We start with a nanobody of 117 residues, modelled against a bacterial DUF2442 domain-containing protein. Every structure and outcome here is a computed prediction, untested by experiment.

Here is the target: MFYPRIKDVKPLKDYTLIVAFDNGQIKKYDMRPLIAMPPFDILKDPLLFSMARVEAGGYGISWSDELDLSEYELWEHGELIANADAPPEG

And the starting binder: QLQLVESGGGLVQAGGSLRLSCTASGSTILMGWFRQGPGKEREFVASILVGSGRTYYVDSVKGRFTISRDNAKNTLYLQMNSLKSEDTAVYYCAAIPAGSSGGYIHWGKGTRVTVSS

In silico complex, binder last:
């Protein structure tokens, strides 16, 4: 219920999404498994994949009105790669 | 390896209903149903994102078929109502396993649905 909101998304050419959350964490999410199967298989087109955008309010990302991923999916199944708000490790 | 076991197929009259089940042996991120009718290519029917529960359907089944999942039993369902002869097919459970790096669809063996007039 208390998932961080998405602040930004960067789709990479290797079908990785780099997702920045409003708590300062940055996660990567590998889309390759999902694009094997409908409805995500249309994202094999790299131009369409590159059009990923954060939905209003940060509750998800979308590529079209009918194709989206929630902040739940990206938070729970994304891999932490950076934490901009974490104190430095001593 | 992820294993998918379907059940629930059978013979039904047009206008009737069937419920298909598919039990997965491991964690999945996306599950769905495909079907292959006589002389046709395998086609997408419906899918569900396991985490969010978001569902997707091919237009020809919207309003008649409902995909759902029981998380506790790791079981996917397809409720098929108002069946038509063109729904006759072998129905395949499909899934993307959690933690997969390759994006490879895992398939069940299929369950046959025959809709008679």

Numbering runs sequentially along each chain, with no antibody scheme. The binder sits over a target helix and the loop after it. Binder I29, L30, I96 and I105 cover a hydrophobic patch of target P33, L34, A36, M37 and F40. Binder F34 and F44 meet target P38, whose backbone takes a hydrogen bond from binder S47. Binder L49 and Y56 rest on target F40 and P39 respectively, and binder R54 forms a salt bridge with target D68.

## L30→M and G103→M

Binder L30 touches target L34, M37 and F40, while G103 only grazes the helix. This mutant should bind more avidly than the start, so it becomes the parent sequence, the design we build on. M30 keeps those partners, and M103 reaches target Y15, R32, I35 and A36. The extra buried surface probably helps, though we cannot separate the swaps.

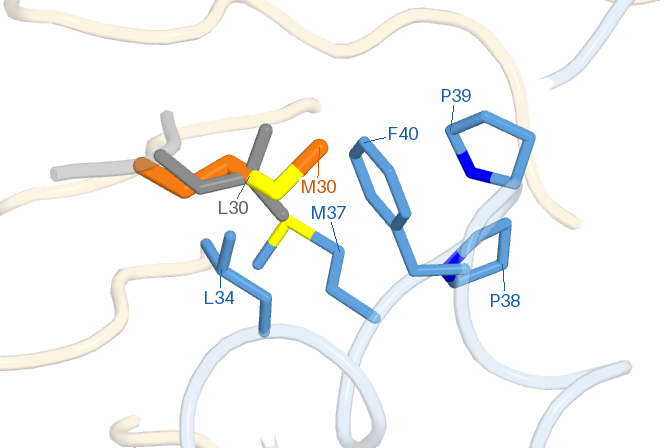
L30→M, old side chain gray and new orange, with target L34, M37 and F40 in blue. These views use one predicted model apiece and draw its polar contacts as dashes; the text counts only contacts that most of the models share.

## I96→Q, A98→P and G102→F

Binder I96 lies on target P33 and M37, A98 has no steady partner, and G102 brushes target R32 and P33. Predicted affinity goes up, and all three swaps carry forward. F102 spreads across target Y15, R32, I35, A36 and K44, taking over Y15 from binder M103. Q96 meets target P33 and A36, P98 grazes P33, and the backbone of binder G99 hydrogen-bonds to target R32. The ring plausibly fills a shelf that glycine left open.

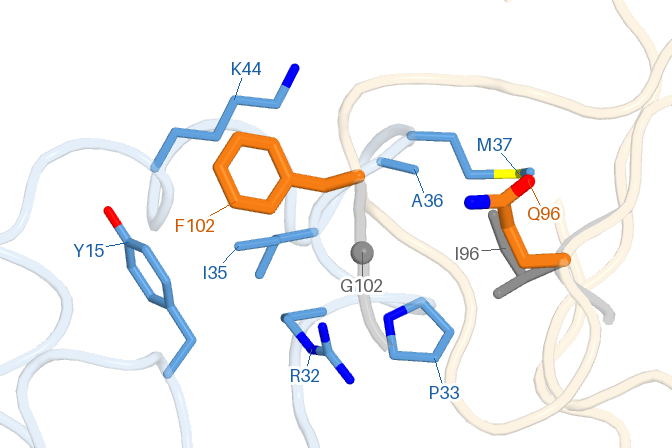
G102→F and I96→Q beside target Y15, R32, P33, I35, A36 and K44.

## I29→Y and M30→L

Binder I29 touches target P33 and L34, and M30 touches target L34, M37 and F40. These swaps leave the predicted hold far looser, so we keep the parent sequence. No reliable pose emerges. Since leucine served at position 30 originally, the bulky tyrosine is the likelier cause.

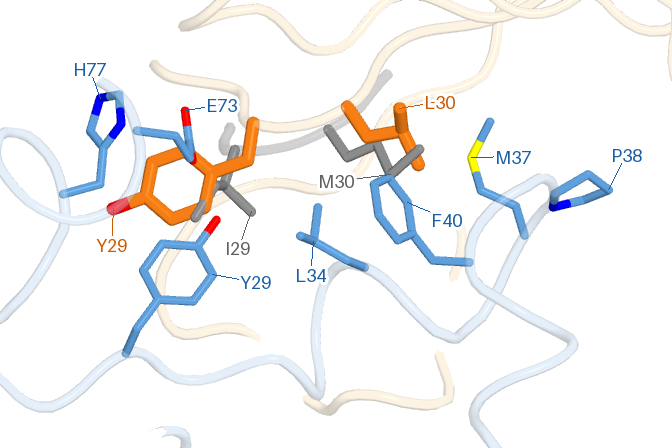
I29→Y and M30→L near target L34, M37, F40 and E73.

## S47→D and Y56→G

Binder S47 hydrogen-bonds to the backbone of target P38, and Y56 covers target P39 and F40. The prediction is a large regression, and both swaps are dropped. The binder's placement becomes uncertain. Charged aspartate cannot donate serine's hydrogen bond, and glycine uncovers the loop; either could matter.

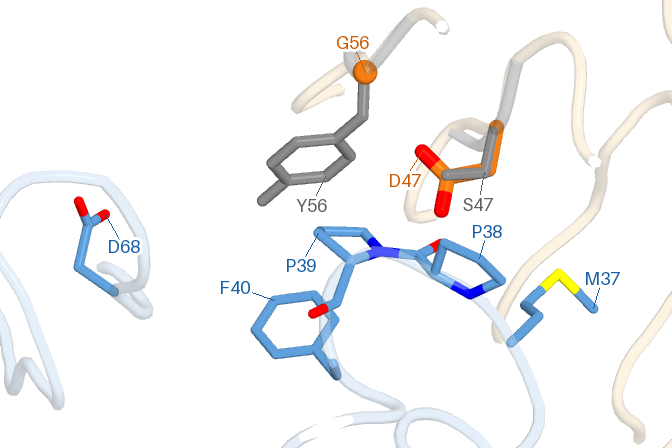
S47→D and Y56→G around target P38, P39 and F40.

## S47→Y and G99→Q

Binder S47 and G99 both make hydrogen bonds, to target P38 and R32 respectively. This mutant is expected to bind far less avidly than the parent sequence, which stays. Without a trustworthy pose, we can only suspect that tyrosine crowds the target loop or that glutamine strains a turn suited to glycine.

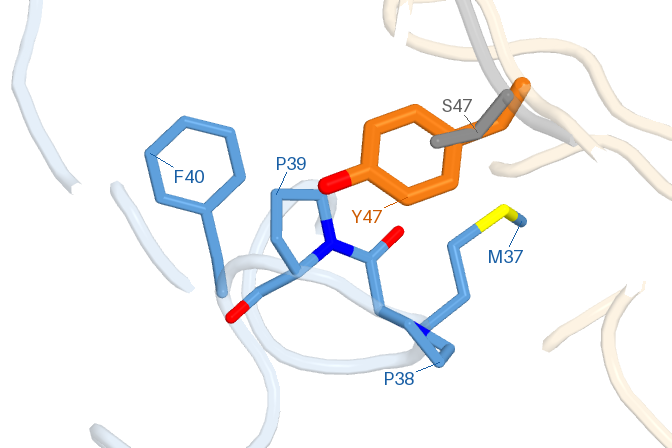
S47→Y beside target M37, P38, P39 and F40.

## L49→Q, S52→R and Q96→S

Binder L49 contacts target L34 and F40, S52 contacts target Y72, and Q96 contacts target P33 and A36. Predicted affinity falls sharply, and nothing is kept. Yet Q49 and S96 hydrogen-bond to the target backbone, and R52 forms salt bridges with target E55 and D68. These gains apparently cannot repay the lost hydrophobic packing and the lost bond from binder G99 to target R32.

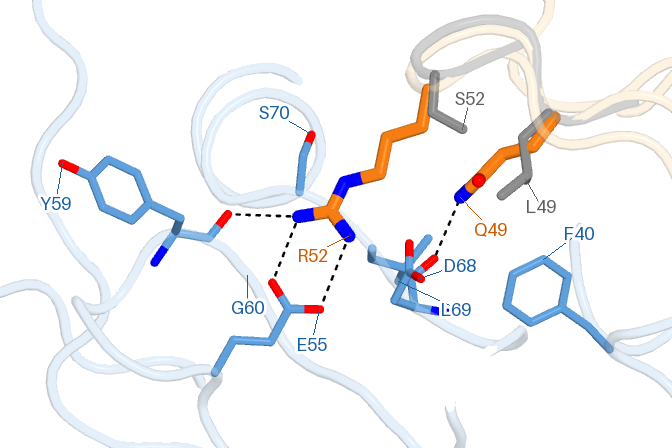
S52→R and L49→Q with target F40, E55, Y59 and D68.

## I29→V

Binder I29 leans on target P33 and L34. Trimming it by one carbon leaves the modelled hold tighter, and V29 joins the parent sequence. Valine touches only target P33, while binder L49 now reaches target E73. A smaller side chain may let its neighbours settle closer.

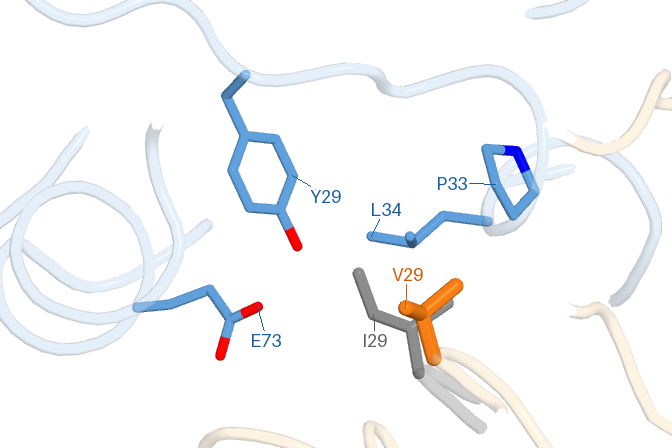
I29→V beside target P33, L34 and E73.

## M30→K, R54→N and S100→W

Binder M30 sits among target L34, M37 and F40, R54 pairs with target D68, and S100 skims target R32 and P33. We get a large predicted step backward and discard the mutant. There is no dependable pose to inspect, but lysine's charge in a hydrophobic patch is a natural suspect.

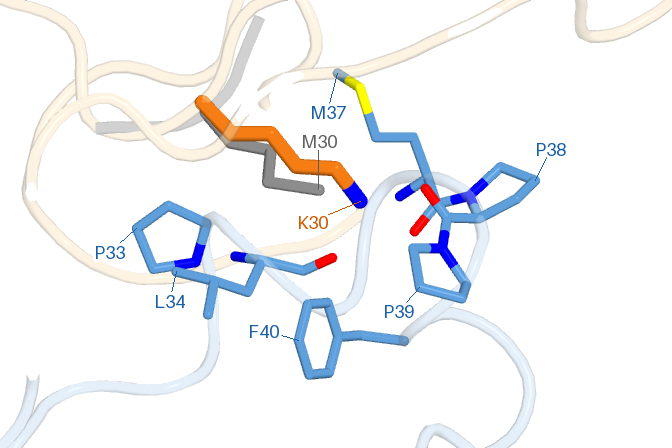
M30→K among target L34, M37 and F40.

## S47→F and L49→W

Binder S47 bonds to the backbone of target P38, and L49 lies against target L34 and E73. This mutant is predicted to bind much less avidly, so the parent sequence stands. No convincing complex forms, perhaps because two large rings cannot fit. Every replacement of S47 has now fared badly, though always alongside another swap.

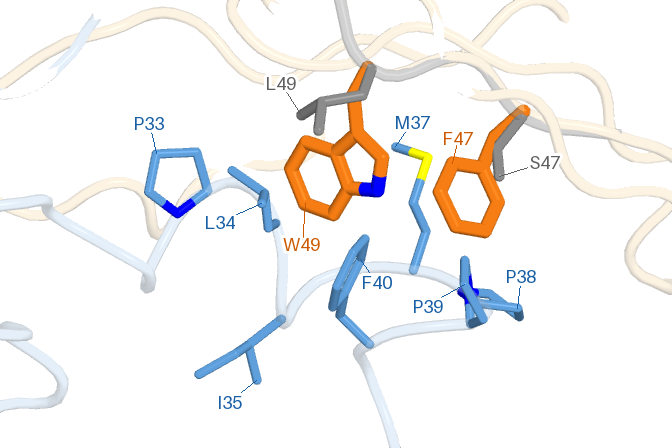
S47→F and L49→W near target L34, P38 and F40.

## R54→K

Binder R54 makes its salt bridge with target D68. Predicted affinity stays about the same, and the parent sequence keeps arginine. Lysine forms the same bridge, suggesting that either positive side chain will do.

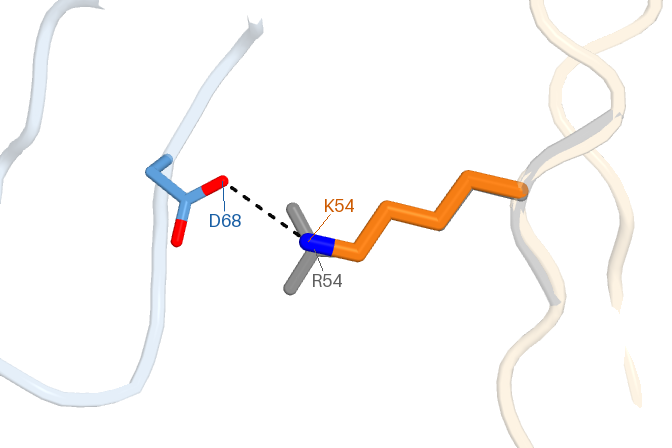
R54→K opposite target D68.

## M30→F, R54→K and S100→F

Again, binder M30 touches target L34, M37 and F40, R54 pairs with target D68, and S100 skims the helix. The swaps leave the computed hold looser and are set aside. F30 adds target P38, K54 keeps the bridge, and F100 hardly engages, while binder L49 loses target E73. Since K54 alone was neutral, the phenylalanines probably bear the cost, perhaps through a stiffer fit at position 30.

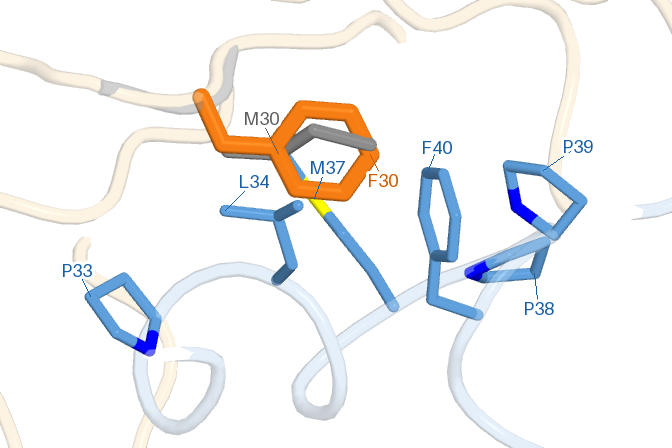
M30→F against target L34, M37, P38 and F40.

## Y56→L and F102→H

Binder Y56 covers target P39 and F40, and F102 fills the shelf around target Y15 and I35. The result is a steep predicted decline from the parent sequence, which we retain. The pose is too uncertain to read. Smaller, more polar histidine may suit the shelf poorly, and leucine offers no ring to stack on proline.

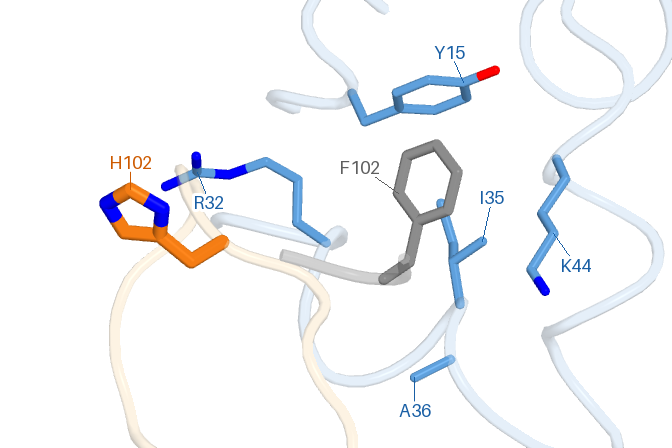
F102→H with target Y15, R32, I35, A36 and K44.

## R54→Y and P98→A

Binder R54 pairs with target D68, while P98 just brushes target P33. This mutant is expected to bind far less avidly and is dropped. Y54 only grazes the target, and A98 has no steady contact. Binder G99, F102 and S52 lose target R32, I35 and Y72 respectively. The missing salt bridge need not be the cause, since proline may have been bracing the binder loop that carries F102.

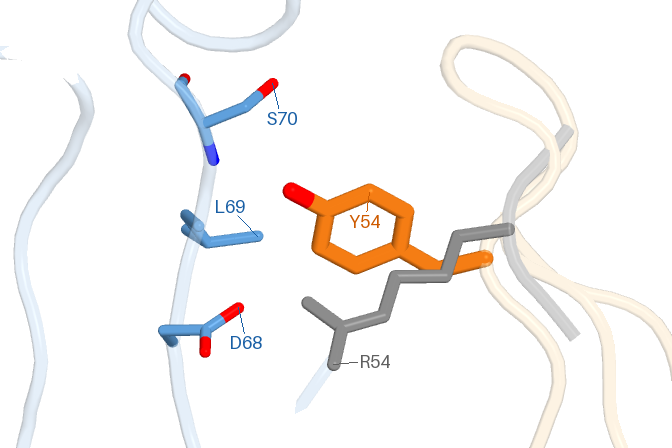
R54→Y near target D68, L69 and S70.

## V29→Y, Q96→V and F102→Y

Binder V29 touches target P33, Q96 touches target P33 and A36, and F102 occupies the shelf. Predicted affinity drops a long way, and the parent sequence stays. Y29 and V96 keep those partners, but Y102 makes no steady contact, and binder G99 loses its hydrogen bond. The shelf may not accommodate the added hydroxyl, although the other swaps could contribute.

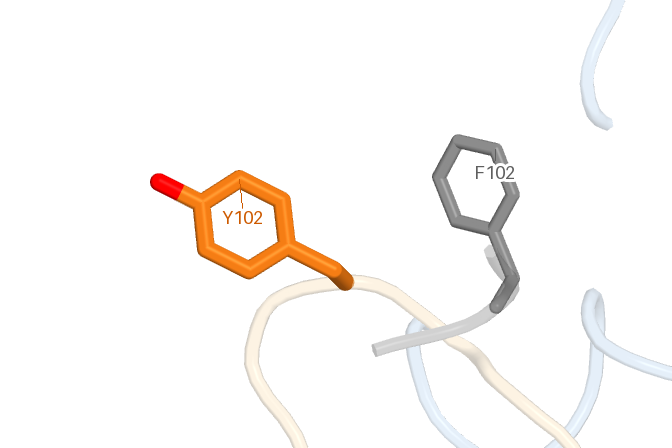
F102→Y, with no target residue close enough to draw.

## V29→F and F102→G

Binder V29 rests on target P33, and F102 spans target Y15, R32, I35, A36 and K44. The swaps leave the predicted hold much looser, and neither is kept. F29 adds target L34, but G102 scarcely reaches the helix, and binder G99 again lets go of target R32. A ring at 29 apparently cannot make up for an emptied shelf.

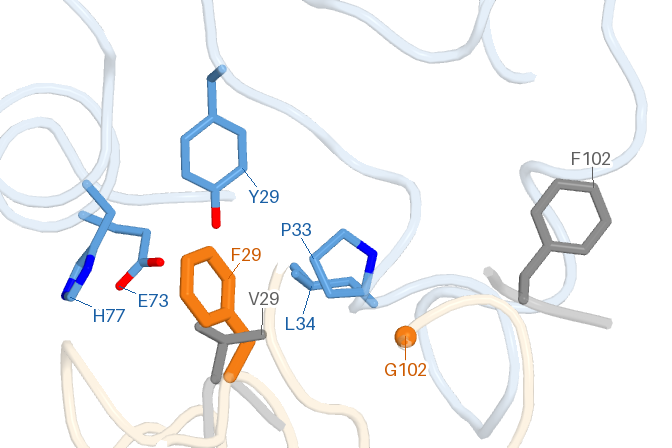
V29→F and F102→G, shown with target P33, L34, E73 and H77.

## M30→L, Q96→I and F102→D

Binder M30 contacts target L34, M37 and F40, Q96 contacts target P33 and A36, and F102 holds the shelf. The prediction is a major regression, leaving the parent sequence in place. L30 loses target F40, I96 trades target A36 for M37, and D102 disengages. Two swaps simply restore starting residues, so suspicion falls mainly on aspartate, a poor match for a largely nonpolar surface.

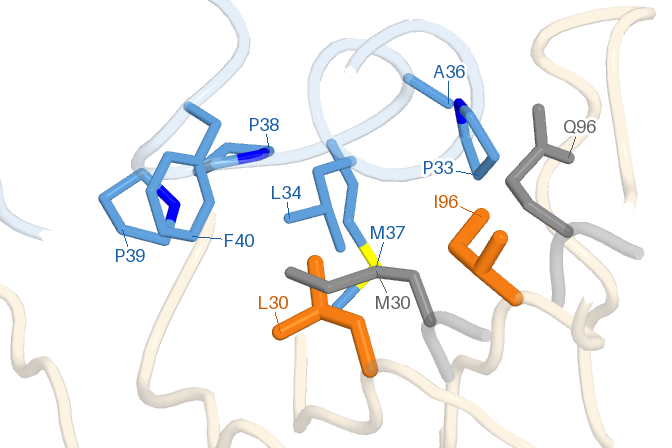
M30→L and Q96→I beside target P33, L34, A36, M37 and F40.

## L49→I and R54→K

Binder L49 touches target L34 and E73, and R54 bridges to target D68. This mutant is predicted to bind more avidly than the parent sequence, and both swaps are kept. I49 adds target F40, binder S52 gains target E73, and binder A94 gains target M37. K54 has no steady contact, so the bridge looks dispensable. With lysine neutral by itself, isoleucine's branching is the likelier source of the gain.

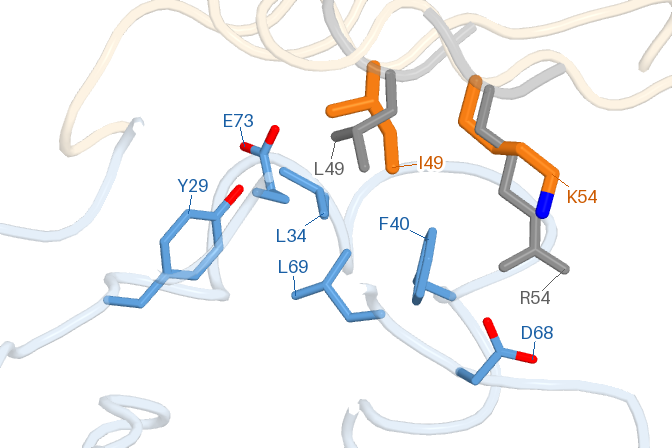
L49→I and R54→K with target L34, F40, D68 and E73.

## What the predictions favor

That last mutant is the best overall, with far better predicted binding than the start. It carries I29→V, L30→M, L49→I, R54→K, I96→Q, A98→P, G102→F and G103→M.

Its sequence is: QLQLVESGGGLVQAGGSLRLSCTASGSTVMMGWFRQGPGKEREFVASIIVGSGKTYYVDSVKGRFTISRDNAKNTLYLQMNSLKSEDTAVYYCAAQPPGSSFMYIHWGKGTRVTVSS

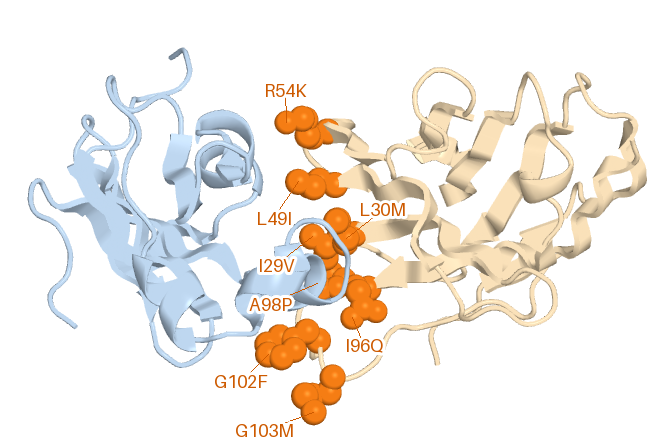
The whole final complex, target pale blue and binder pale orange, with side chains that differ from the start as orange spheres.

The predictions favor a closely fitted, mostly hydrophobic cover for the target from R32 to F40. On the binder, that means a small valine at 29, flexible methionine at 30 and isoleucine at 49. Aromatic F34, F44 and Y56 surround the target loop, with little S47 bonding to its backbone. Along the target helix, they favor binder Q96 and I105, phenylalanine at 102 on the shelf, and P98 beside G99, whose backbone bonds to target R32. Binder S52 tucks against target Y72 and E73, while position 54 accepts arginine or lysine.

Most of these preferences are inferred from combined swaps. With that caution, the predictions argue against rings at binder 29, bulk or charge at 30 and 47, polar or tiny replacements at 102, and trading hydrophobic packing for extra salt bridges.